# Minibinder variants against a Methanospirillum ATPase F subunit

This site on the F subunit of the Methanospirillum vacuolar H+-transporting two-sector ATPase poses a problem of mixed chemistry. Nonpolar side chains from strands and a helix lie beside loops bearing charges and backbone polar groups. A binder has to cover the greasy surface without stripping water from polar atoms that it cannot pair.

Target sequence: MKVALLASRRMVMGFLLGGVHRGYVCEDAEASRAHLDACLKDSDIGIILVTRTVASMIPDRIHDVKSSSDLIPVISVIPDVPEPGPFCTG

Starting minibinder, 92 residues: GKAKEERAKIVLRLLKELVDNFVSFILKAPKSKEDREFARELFSYFSYVVLQILADASRNASSAEVEEFERRLERFIKKKGKSLELFLELNQ

Here is the predicted structure of the unmutated complex.
Amino acid sequence: MKVALLASRRMVMGFLLGGVHRGYVCEDAEASRAHLDACLKDSDIGIILVTRTVASMIPDRIHDVKSSSDLIPVISVIPDVPEPGPFCTG
Amino acid sequence: GKAKEERAKIVLRLLKELVDNFVSFILKAPKSKEDREFARELFSYFSYVVLQILADASRNASSAEVEEFERRLERFIKKKGKSLELFLELNQ
């Protein structure tokens, strides 16, 4: 069972270095919806993390998925991480 | 039943691994006093995320199982927080 993150490029890159299994860069609503739908079809993914910024681009789809009664995957909307200053030094 | 209990154990294990990976990532990053302050903020953020995932995952589990998993996860997070603070103090 794997964890997927749907977020900005900067956050995805940082979280993959931190050991999240899958990262999907979501820069617009079309990409965000496509990536979410792909994660939902992937039986290896048990946890989907979506930042508030990404969720705000596809609020109808996020609402539909969270309204589903399925136990897996677990979808959690999480805050965007502030500026990731410490790991960009070289 | 038994299948739900096994899934809850798998989710708890995955969350512990996520905490360990985030702590390891944070420990690689700090190079200044500002970076150390940000590391503490990042740990608080990751702790919140992990507990939110558990809350979302346990919506359909029994309250006794949820309480036990929450206690174990909170103790694990607290232990890792102590390790992080020790590391940050030693590297001032």
């Amino acid at each position: 069972m794997k964890v997927a993150l749907l977020a900005s490029r900067r956050m995805v890159m940082g979280f993959l270095l931190g050991g999240v299994h899958r990262g999907y860069v979501c820069e617009d609503a079309e990409a965000s919806r496509a990536h979410l739908d792909a994660c939902l079809k992937d039986s290896d993914i048990g946890i989907i993390l979506v930042t508030r910024t990404v969720a705000s681009m596809i609020p109808d789809r996020i609402h539909d998925v969270k309204s589903s009664s399925d136990l897996i995957p677990v979808i959690s909307v999480i805050p965007d991480v502030p500026e990731p200053g410490p790991f960009c030094t070289g | 039943g038994k299948a739900k209990e096994e899934r809850a154990k798998i989710v708890l294990r995955l969350l512990k691994e996520l905490v360990d990976n985030f702590v390891s990532f944070i420990l690689k990053a700090p190079k200044s006093k500002e970076d150390r302050e940000f590391a503490r903020e990042l740990f608080s953020y990751f702790s919140y995320v992990v507990l939110q995932i558990l809350a979302d995952a346990s919506r359909n589990a029994s309250s006794a199982e949820v309480e036990e998993f929450e206690r174990r996860l909170e103790r694990f997070i607290k232990k890792k927080g102590k390790s992080l603070e020790l590391f940050l103090e030693l590297n001032q």

The binder initially meets the target with its first two helices. Each variant mutates the current lead, the best binder so far, and is compared with it. All structures and outcomes here come from computational prediction, and none is measured.

1. F46Y with N60E is predicted to diminish binding. In the starting binder, Phe46 of helix 2 rests against target Phe15, while loop residue Asn60 grazes target Ser69 and Leu71. The variant cannot be placed reliably, so its contacts are unknown. A hydroxyl beside a nonpolar ring could be costly, but so could the new charge. The starting design remains the current lead.

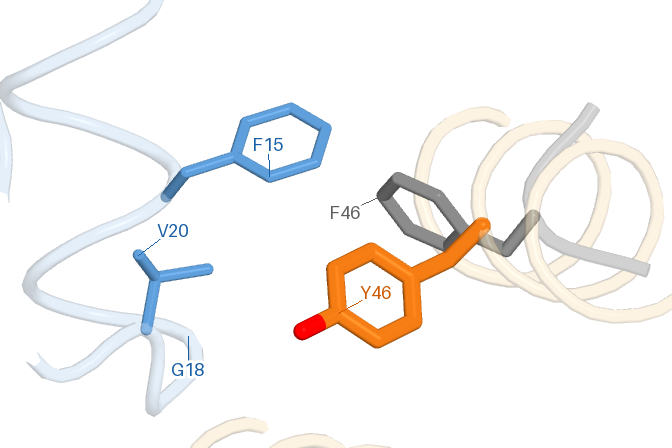
F46Y near target Phe15, Gly18 and Val20, with the old side chain gray, the new one orange and target residues blue. Each close-up shows one of several predicted models, with close polar atoms joined by dashes; the description keeps to bonds found in a majority of the models.

2. I10L and K31R are together predicted to be neutral. In binder helix 1, Leu10 settles against target Met1, which Ile10 only brushes. Binder loop position 31 makes no lasting contact as lysine or arginine. Both mutations conserve side-chain character, and neither is kept.

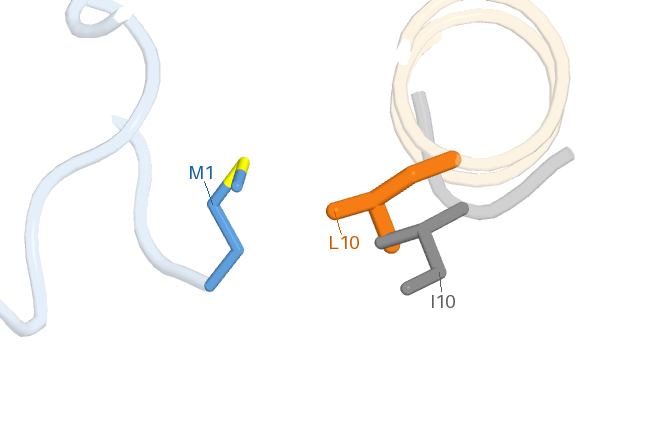
I10L beside target Met1.

3. Predicted affinity is far lower with R7V, L14F and D56R. In the current lead, Arg7 lies against target Leu71 and Ile72, Leu14 covers target Met1 and Ile47, and Asp56 hydrogen-bonds to target Ser76. No trustworthy pose emerges for the variant. Lost reach at position 7, added bulk at 14 and charge reversal at 56 are all plausible causes, and all are discarded.

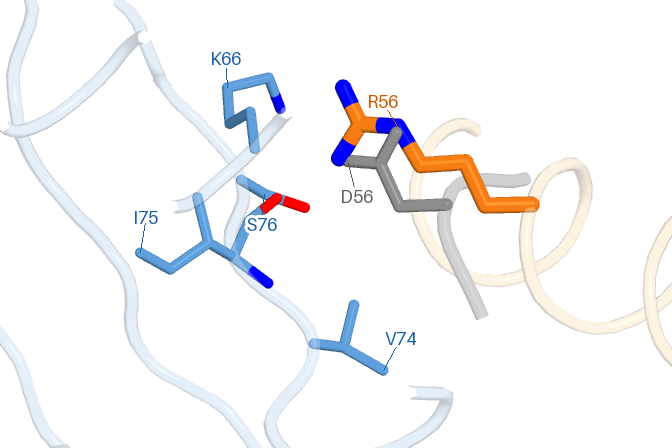
D56R, with the variant laid onto the earlier design's pose, near target Lys66, Val74, Ile75 and Ser76.

4. S44R with I53V, both in helix 2, is predicted to boost binding. Binder Ile53 touches target Ile47 and Leu49, whereas the smaller valine retains only Ile47. Binder position 44 stays off the target. Meanwhile, binder Arg7 gains hydrogen bonds to the backbone of target Asp70 and Leu71. Trimming a methyl group may let the helices seat differently, although neither mutation is tested alone. This becomes the current lead.

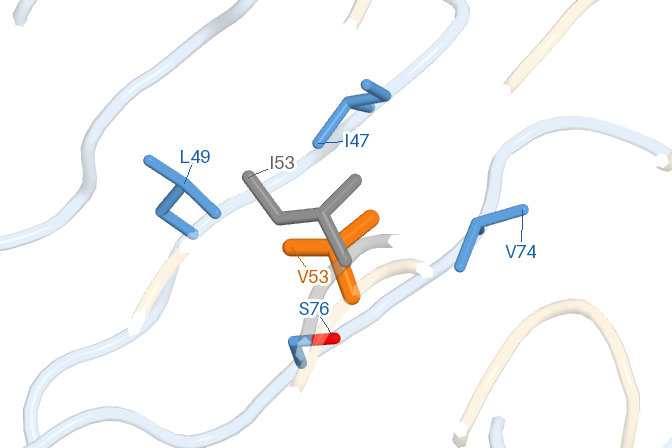
I53V among target Ile47, Leu49, Val74 and Ser76.

5. The pair F22Y and V53I is predicted to be deleterious. Phe22 of binder helix 1 nestles against target Phe15 and Val20, but tyrosine only skims target Gly18, perhaps because its hydroxyl suits that nonpolar patch poorly. The restored Ile53 reaches target Ile47, Leu49 and Val74, yet binder Arg7 loses its bond to the target Asp70 backbone. Wider contact at one position need not improve the whole interface. The current lead stands.

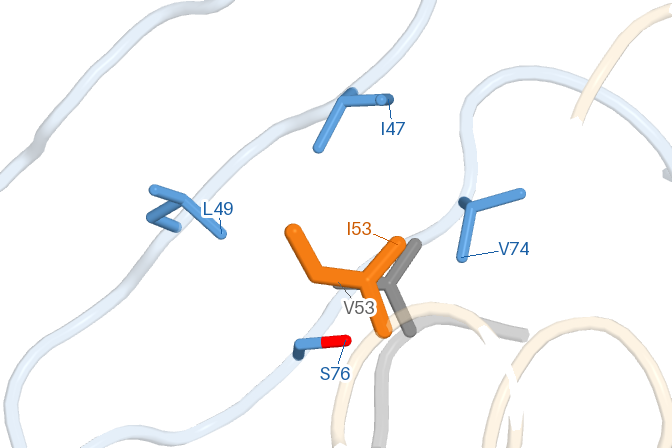
V53I facing target Ile47, Leu49, Val74 and Ser76.

6. L18M and F22W leave predicted affinity essentially unchanged. Methionine at binder position 18 meets target Val3, as leucine does. Binder Trp22 preserves the contacts with target Phe15 and Val20 and also lies against target Gly18, hydrogen-bonding to its backbone. A larger aromatic ring thus seems tolerated, though the new bond may merely replace one to water. Neither mutation is carried forward.

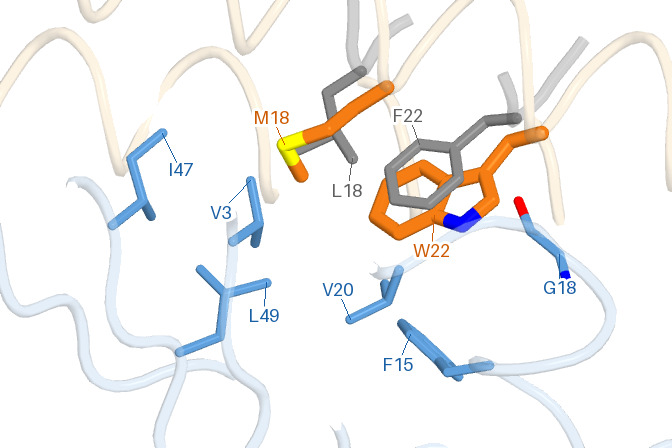
F22W and L18M with target Val3, Phe15, Gly18, Val20, Ile47 and Leu49.

7. Combining V11A, L18I and V53I is predicted to diminish binding sharply. In the current lead, Val11 lightly touches target Val74, Leu18 meets target Val3, and Val53 meets target Ile47. The variant's placement is too uncertain to interpret. Since Ile53 permits a defined pose in earlier designs, it is unlikely to be the whole cause; shrinking residue 11 or branching residue 18 near the backbone may unsettle helix 1. The variant is dropped.

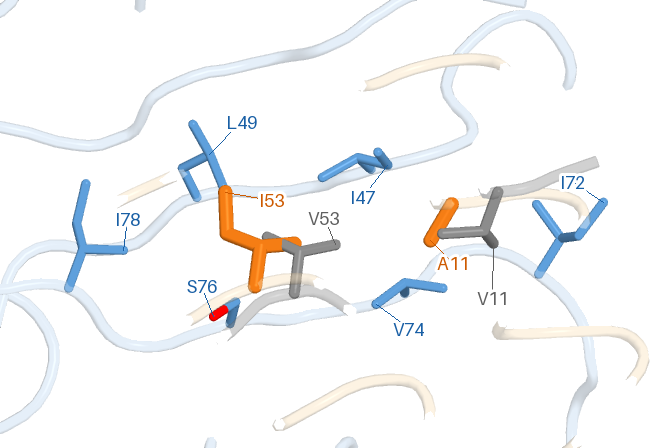
V53I and V11A near target Ile47, Leu49, Ile72, Val74, Ser76 and Ile78.

8. R7Q, F46M and D56R are predicted to be strongly deleterious as a set. Beforehand, binder Arg7 bonds to the backbone of target Asp70 and Leu71, and binder Phe46 touches target Phe15. Binder Asp56 forms a salt bridge with target Lys66 and a hydrogen bond to target Ser76. Afterward there is no dependable pose. Arginine at 56 would plausibly repel that lysine, but the other mutations may contribute. None is retained.

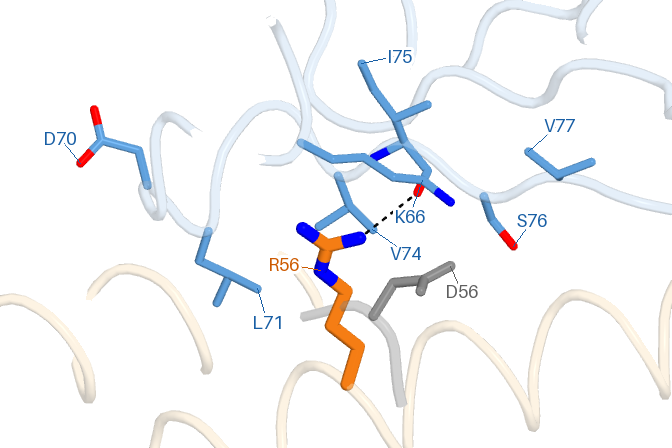
D56R with target Lys66, Asp70, Ser76 and neighboring residues.

9. With F22E and D56E, predicted affinity is much lower. Binder Phe22 ordinarily covers target Phe15 and Val20, where a carboxylate would probably be expensive to bury. Glutamate at 56 keeps the charge that pairs with target Lys66, but its extra length could spoil the geometry there and at target Ser76. Without a credible pose for the variant, both ideas remain inferences. The current lead is unchanged.

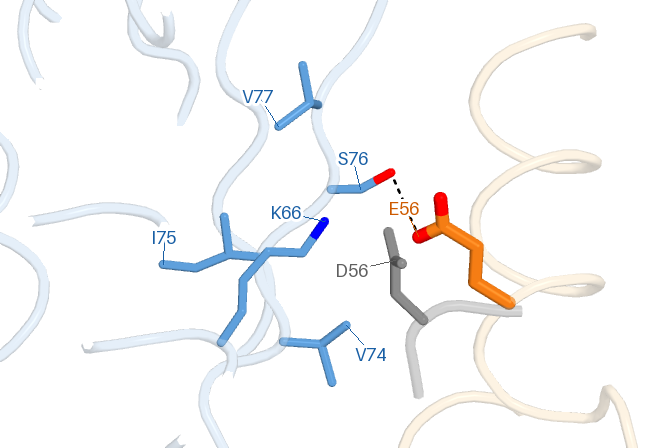
D56E beside target Lys66, Val74, Ile75, Ser76 and Val77.

10. K4H, L14M and E41Y are jointly predicted to be beneficial. Binder Met14 keeps leucine's contacts with target Met1 and Ile47 and extends to target Lys2 and Gly46. In binder helix 2, Tyr41 leans on target Pro82, which glutamate scarcely reaches. Binder His4 gives up lysine's faint contact with target Leu71. Flexible methionine and an aromatic ring against proline could each improve the fit. All three mutations enter the current lead.

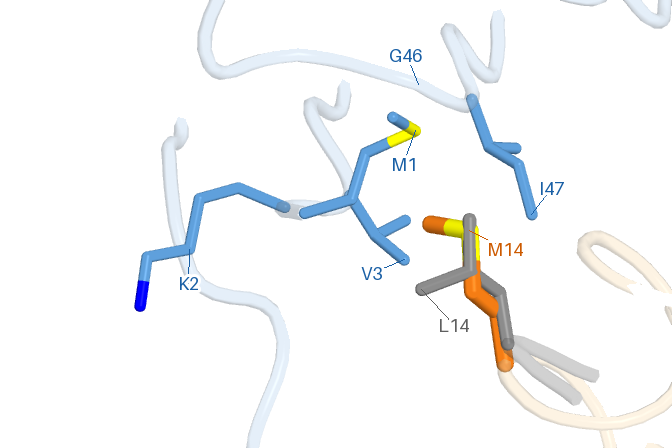
L14M among target Met1, Lys2, Val3, Gly46 and Ile47.

11. Predicted affinity is higher with N21K and R72E. Binder Asn21 only brushes target Gly18 and Gly19, while the longer lysine lies along Gly19 and hydrogen-bonds to target His21. Position 72, in binder helix 3, has no persistent contact either way. Binder Phe38 and Phe46 lose touch with target Phe87 and Phe15, respectively. The new polar contact may outweigh those losses, though an indirect effect of R72E is possible. Both mutations are kept.

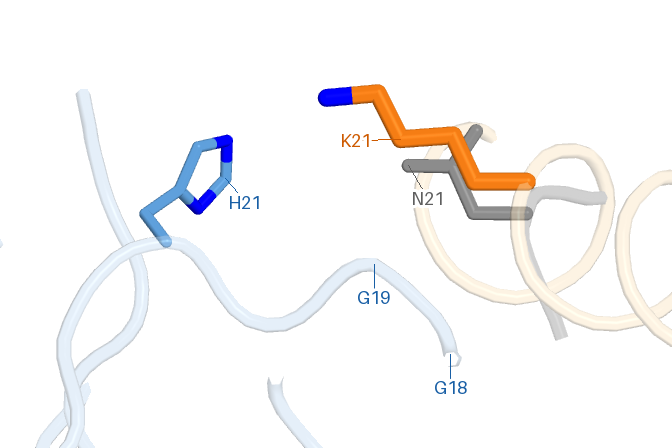
N21K near target Gly18, Gly19 and His21.

12. R7L with D56M is predicted to diminish binding greatly. In the current lead, Arg7 bonds to the target Leu71 backbone and lies across target Leu71, Ile72 and Val74, while Asp56 engages target Lys66 and Ser76. The variant finds no well-defined placement. Neither new side chain can reproduce those polar interactions, which suggests that nonpolar bulk is insufficient at this end of the site. The pair is rejected.

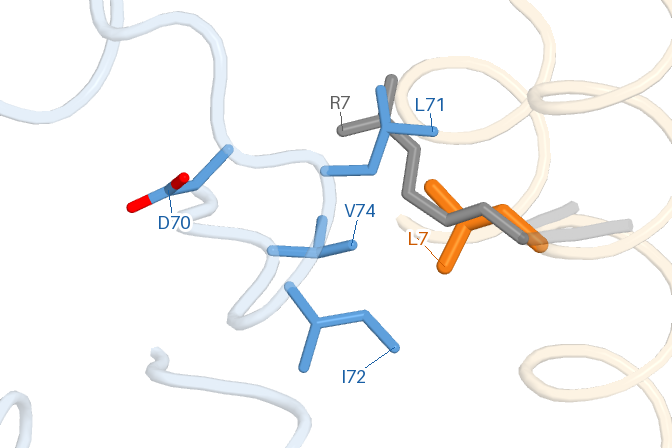
R7L alongside target Asp70, Leu71, Ile72 and Val74.

13. The set L12Y, Y48Q and K79E is predicted to be neutral. Tyr48 of binder helix 2 rests on target Pro79, whereas glutamine here finds no steady partner. Binder Asp56 also loses its close packing against target Ser76. Binder positions 12 and 79 stay clear of the target. The ring at 48 appears dispensable, but the current lead is not replaced.

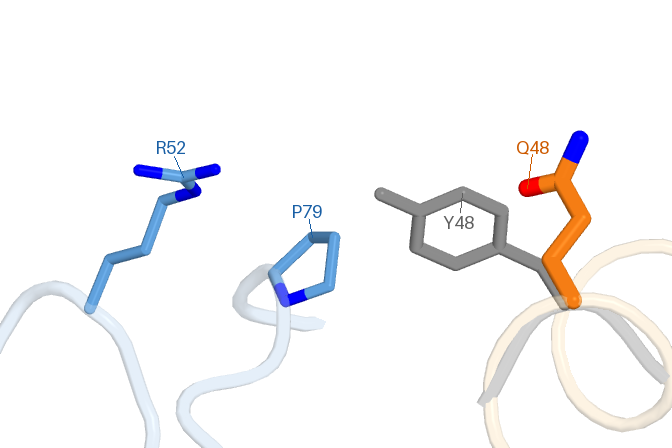
Y48Q with target Arg52 and Pro79.

14. D35G, Y48Q and Q52I, all in helix 2, are predicted to boost binding. This time binder Gln48 trades tyrosine's contact with target Pro79 for target Pro82 and Phe87, and bonds to the target Glu83 backbone. Binder Ile52 sits against target Ile78, whereas Gln52 only grazes target Ser76 and Val77. Position 35 remains out of contact. Elsewhere, binder Phe22 regains target Phe15 and Val20 and binder Tyr45 reaches target Pro82, while binder Met14 leaves target Lys2. Because Y48Q also occurs in the preceding variant, the gain probably depends on its companions, perhaps the nonpolar pairing at 52. This is the new current lead.

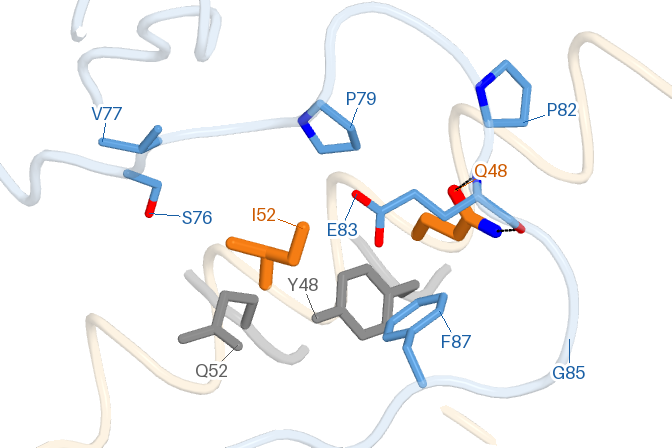
Y48Q and Q52I near target Ser76, Val77, Pro79, Pro82, Glu83, Gly85 and Phe87.

15. E17K with F38Q makes no appreciable difference to predicted affinity. Binder position 17 stays unengaged. Unlike the phenylalanine it replaces, binder Gln38 touches target Pro86 and Phe87 and bonds to the Pro86 backbone, and binder Leu42 also reaches Phe87. However, binder Tyr45 and Gln48 release target Pro82, and the bond to target Glu83 disappears. One hold on this loop seems to be exchanged for another. Neither mutation is adopted.

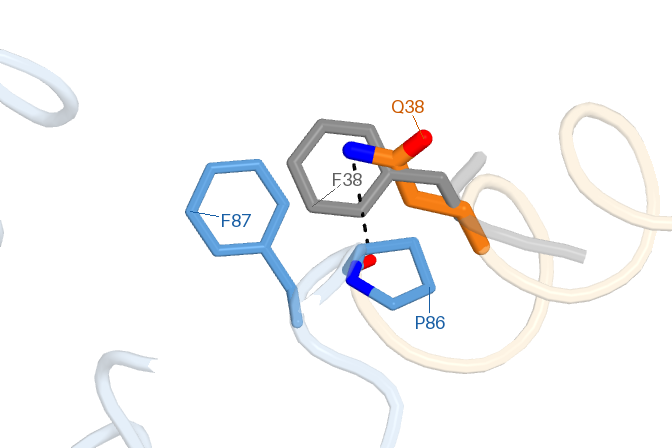
F38Q beside target Pro86 and Phe87.

16. V23S, V50M and A61L are predicted to be severely deleterious. These binder positions, in helix 1, helix 2 and a loop, have no stable target contact before or after, so direct contacts do not explain the result. Altered packing within the binder might shift its face. Its Arg7 loses target Val74 and the bond to target Leu71, and its Phe22 loses target Phe15, although its Ile10 and Val11 gain target Ile72. The current lead stays.

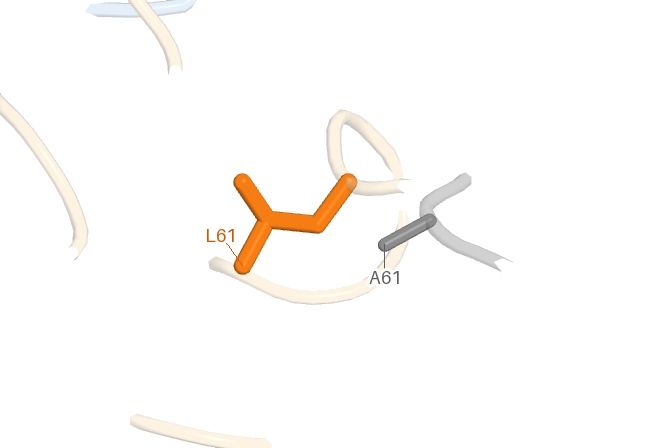
A61L, with no target residue close enough to be drawn.

17. Predicted affinity holds about level with A3K, K31A and S83E. Binder Lys3 lies against target Leu71, which alanine hardly reaches, while binder positions 31 and 83 remain off the interface. Binder Arg44 picks up target Pro82 and Cys88 as binder Gln48 loses target Phe87. These peripheral changes may cancel or simply matter little, and the mutations are not kept.

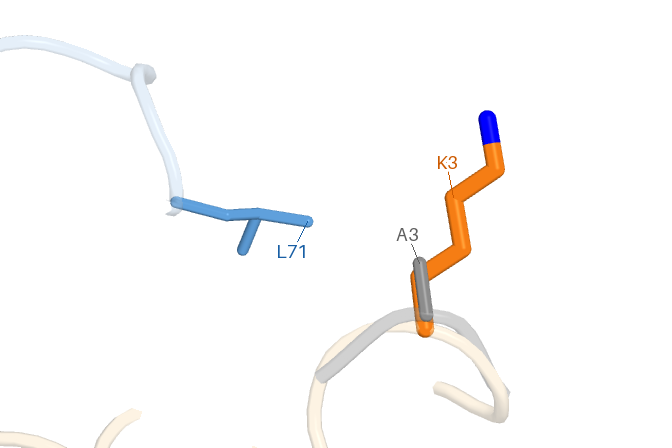
A3K next to target Leu71.

18. Q48R, A57K and E70R together give a far lower predicted affinity. Binder Arg48 touches target Pro79, abandoning glutamine's contacts with target Pro82, Glu83 and Phe87. Binder Lys57 still meets target Val74, but brings bulk and charge to a nonpolar spot. Position 70 of binder helix 3 remains unengaged. Binder Arg7 loses target Val74 and its bond to target Leu71, possibly through crowding or repulsion by the new lysine, and binder Tyr45 loses target Pro82. The variant is set aside.

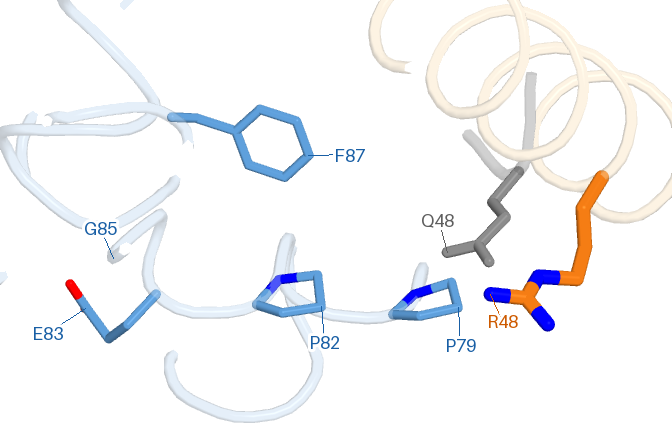
Q48R near target Pro79, Pro82, Glu83, Gly85 and Phe87.

The best design is variant 14, which carries K4H, L14M, N21K, D35G, E41Y, S44R, Y48Q, Q52I, I53V and R72E. Its predicted affinity is far higher than that of the starting design, and its interface is modelled with confidence.

Final sequence: GKAHEERAKIVLRMLKELVDKFVSFILKAPKSKEGREFARYLFRYFSQVVLIVLADASRNASSAEVEEFERELERFIKKKGKSLELFLELNQ

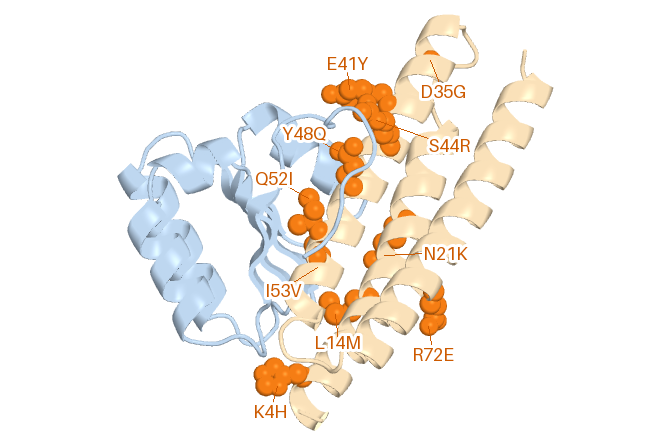
The whole final complex, with the target pale blue, the binder pale orange and side chains that differ from the start as orange spheres.

The predictions favor a nonpolar center bordered by well-placed polar groups. Against the target's strands, the binder uses aliphatic or methionine side chains: Met14 and Val53 on target Ile47, Val49 and Ile52 on target Ile78, and small Ala57 on target Val74. Binder aromatics Phe22, Phe25, Tyr45 and Phe46 cover the target helix around Phe15, and binder Tyr41 meets target Pro82. At the border, the favored binder residues are Arg7 for the target Asp70 and Leu71 backbone, Asp56 for target Lys66 and Ser76, and Lys21 for target His21. Binder Gln48 can reach the target Glu83 backbone, depending on the accompanying mutations.

The predictions argue against replacing binder Arg7 or Asp56, placing charge at positions 22 or 57, adding a hydroxyl to the rings at 22 or 46, and enlarging Val53. They also caution against assuming that residues off the interface are free to change. Each of these preferences comes from mutations made in combination, so the share of any single residue remains an inference.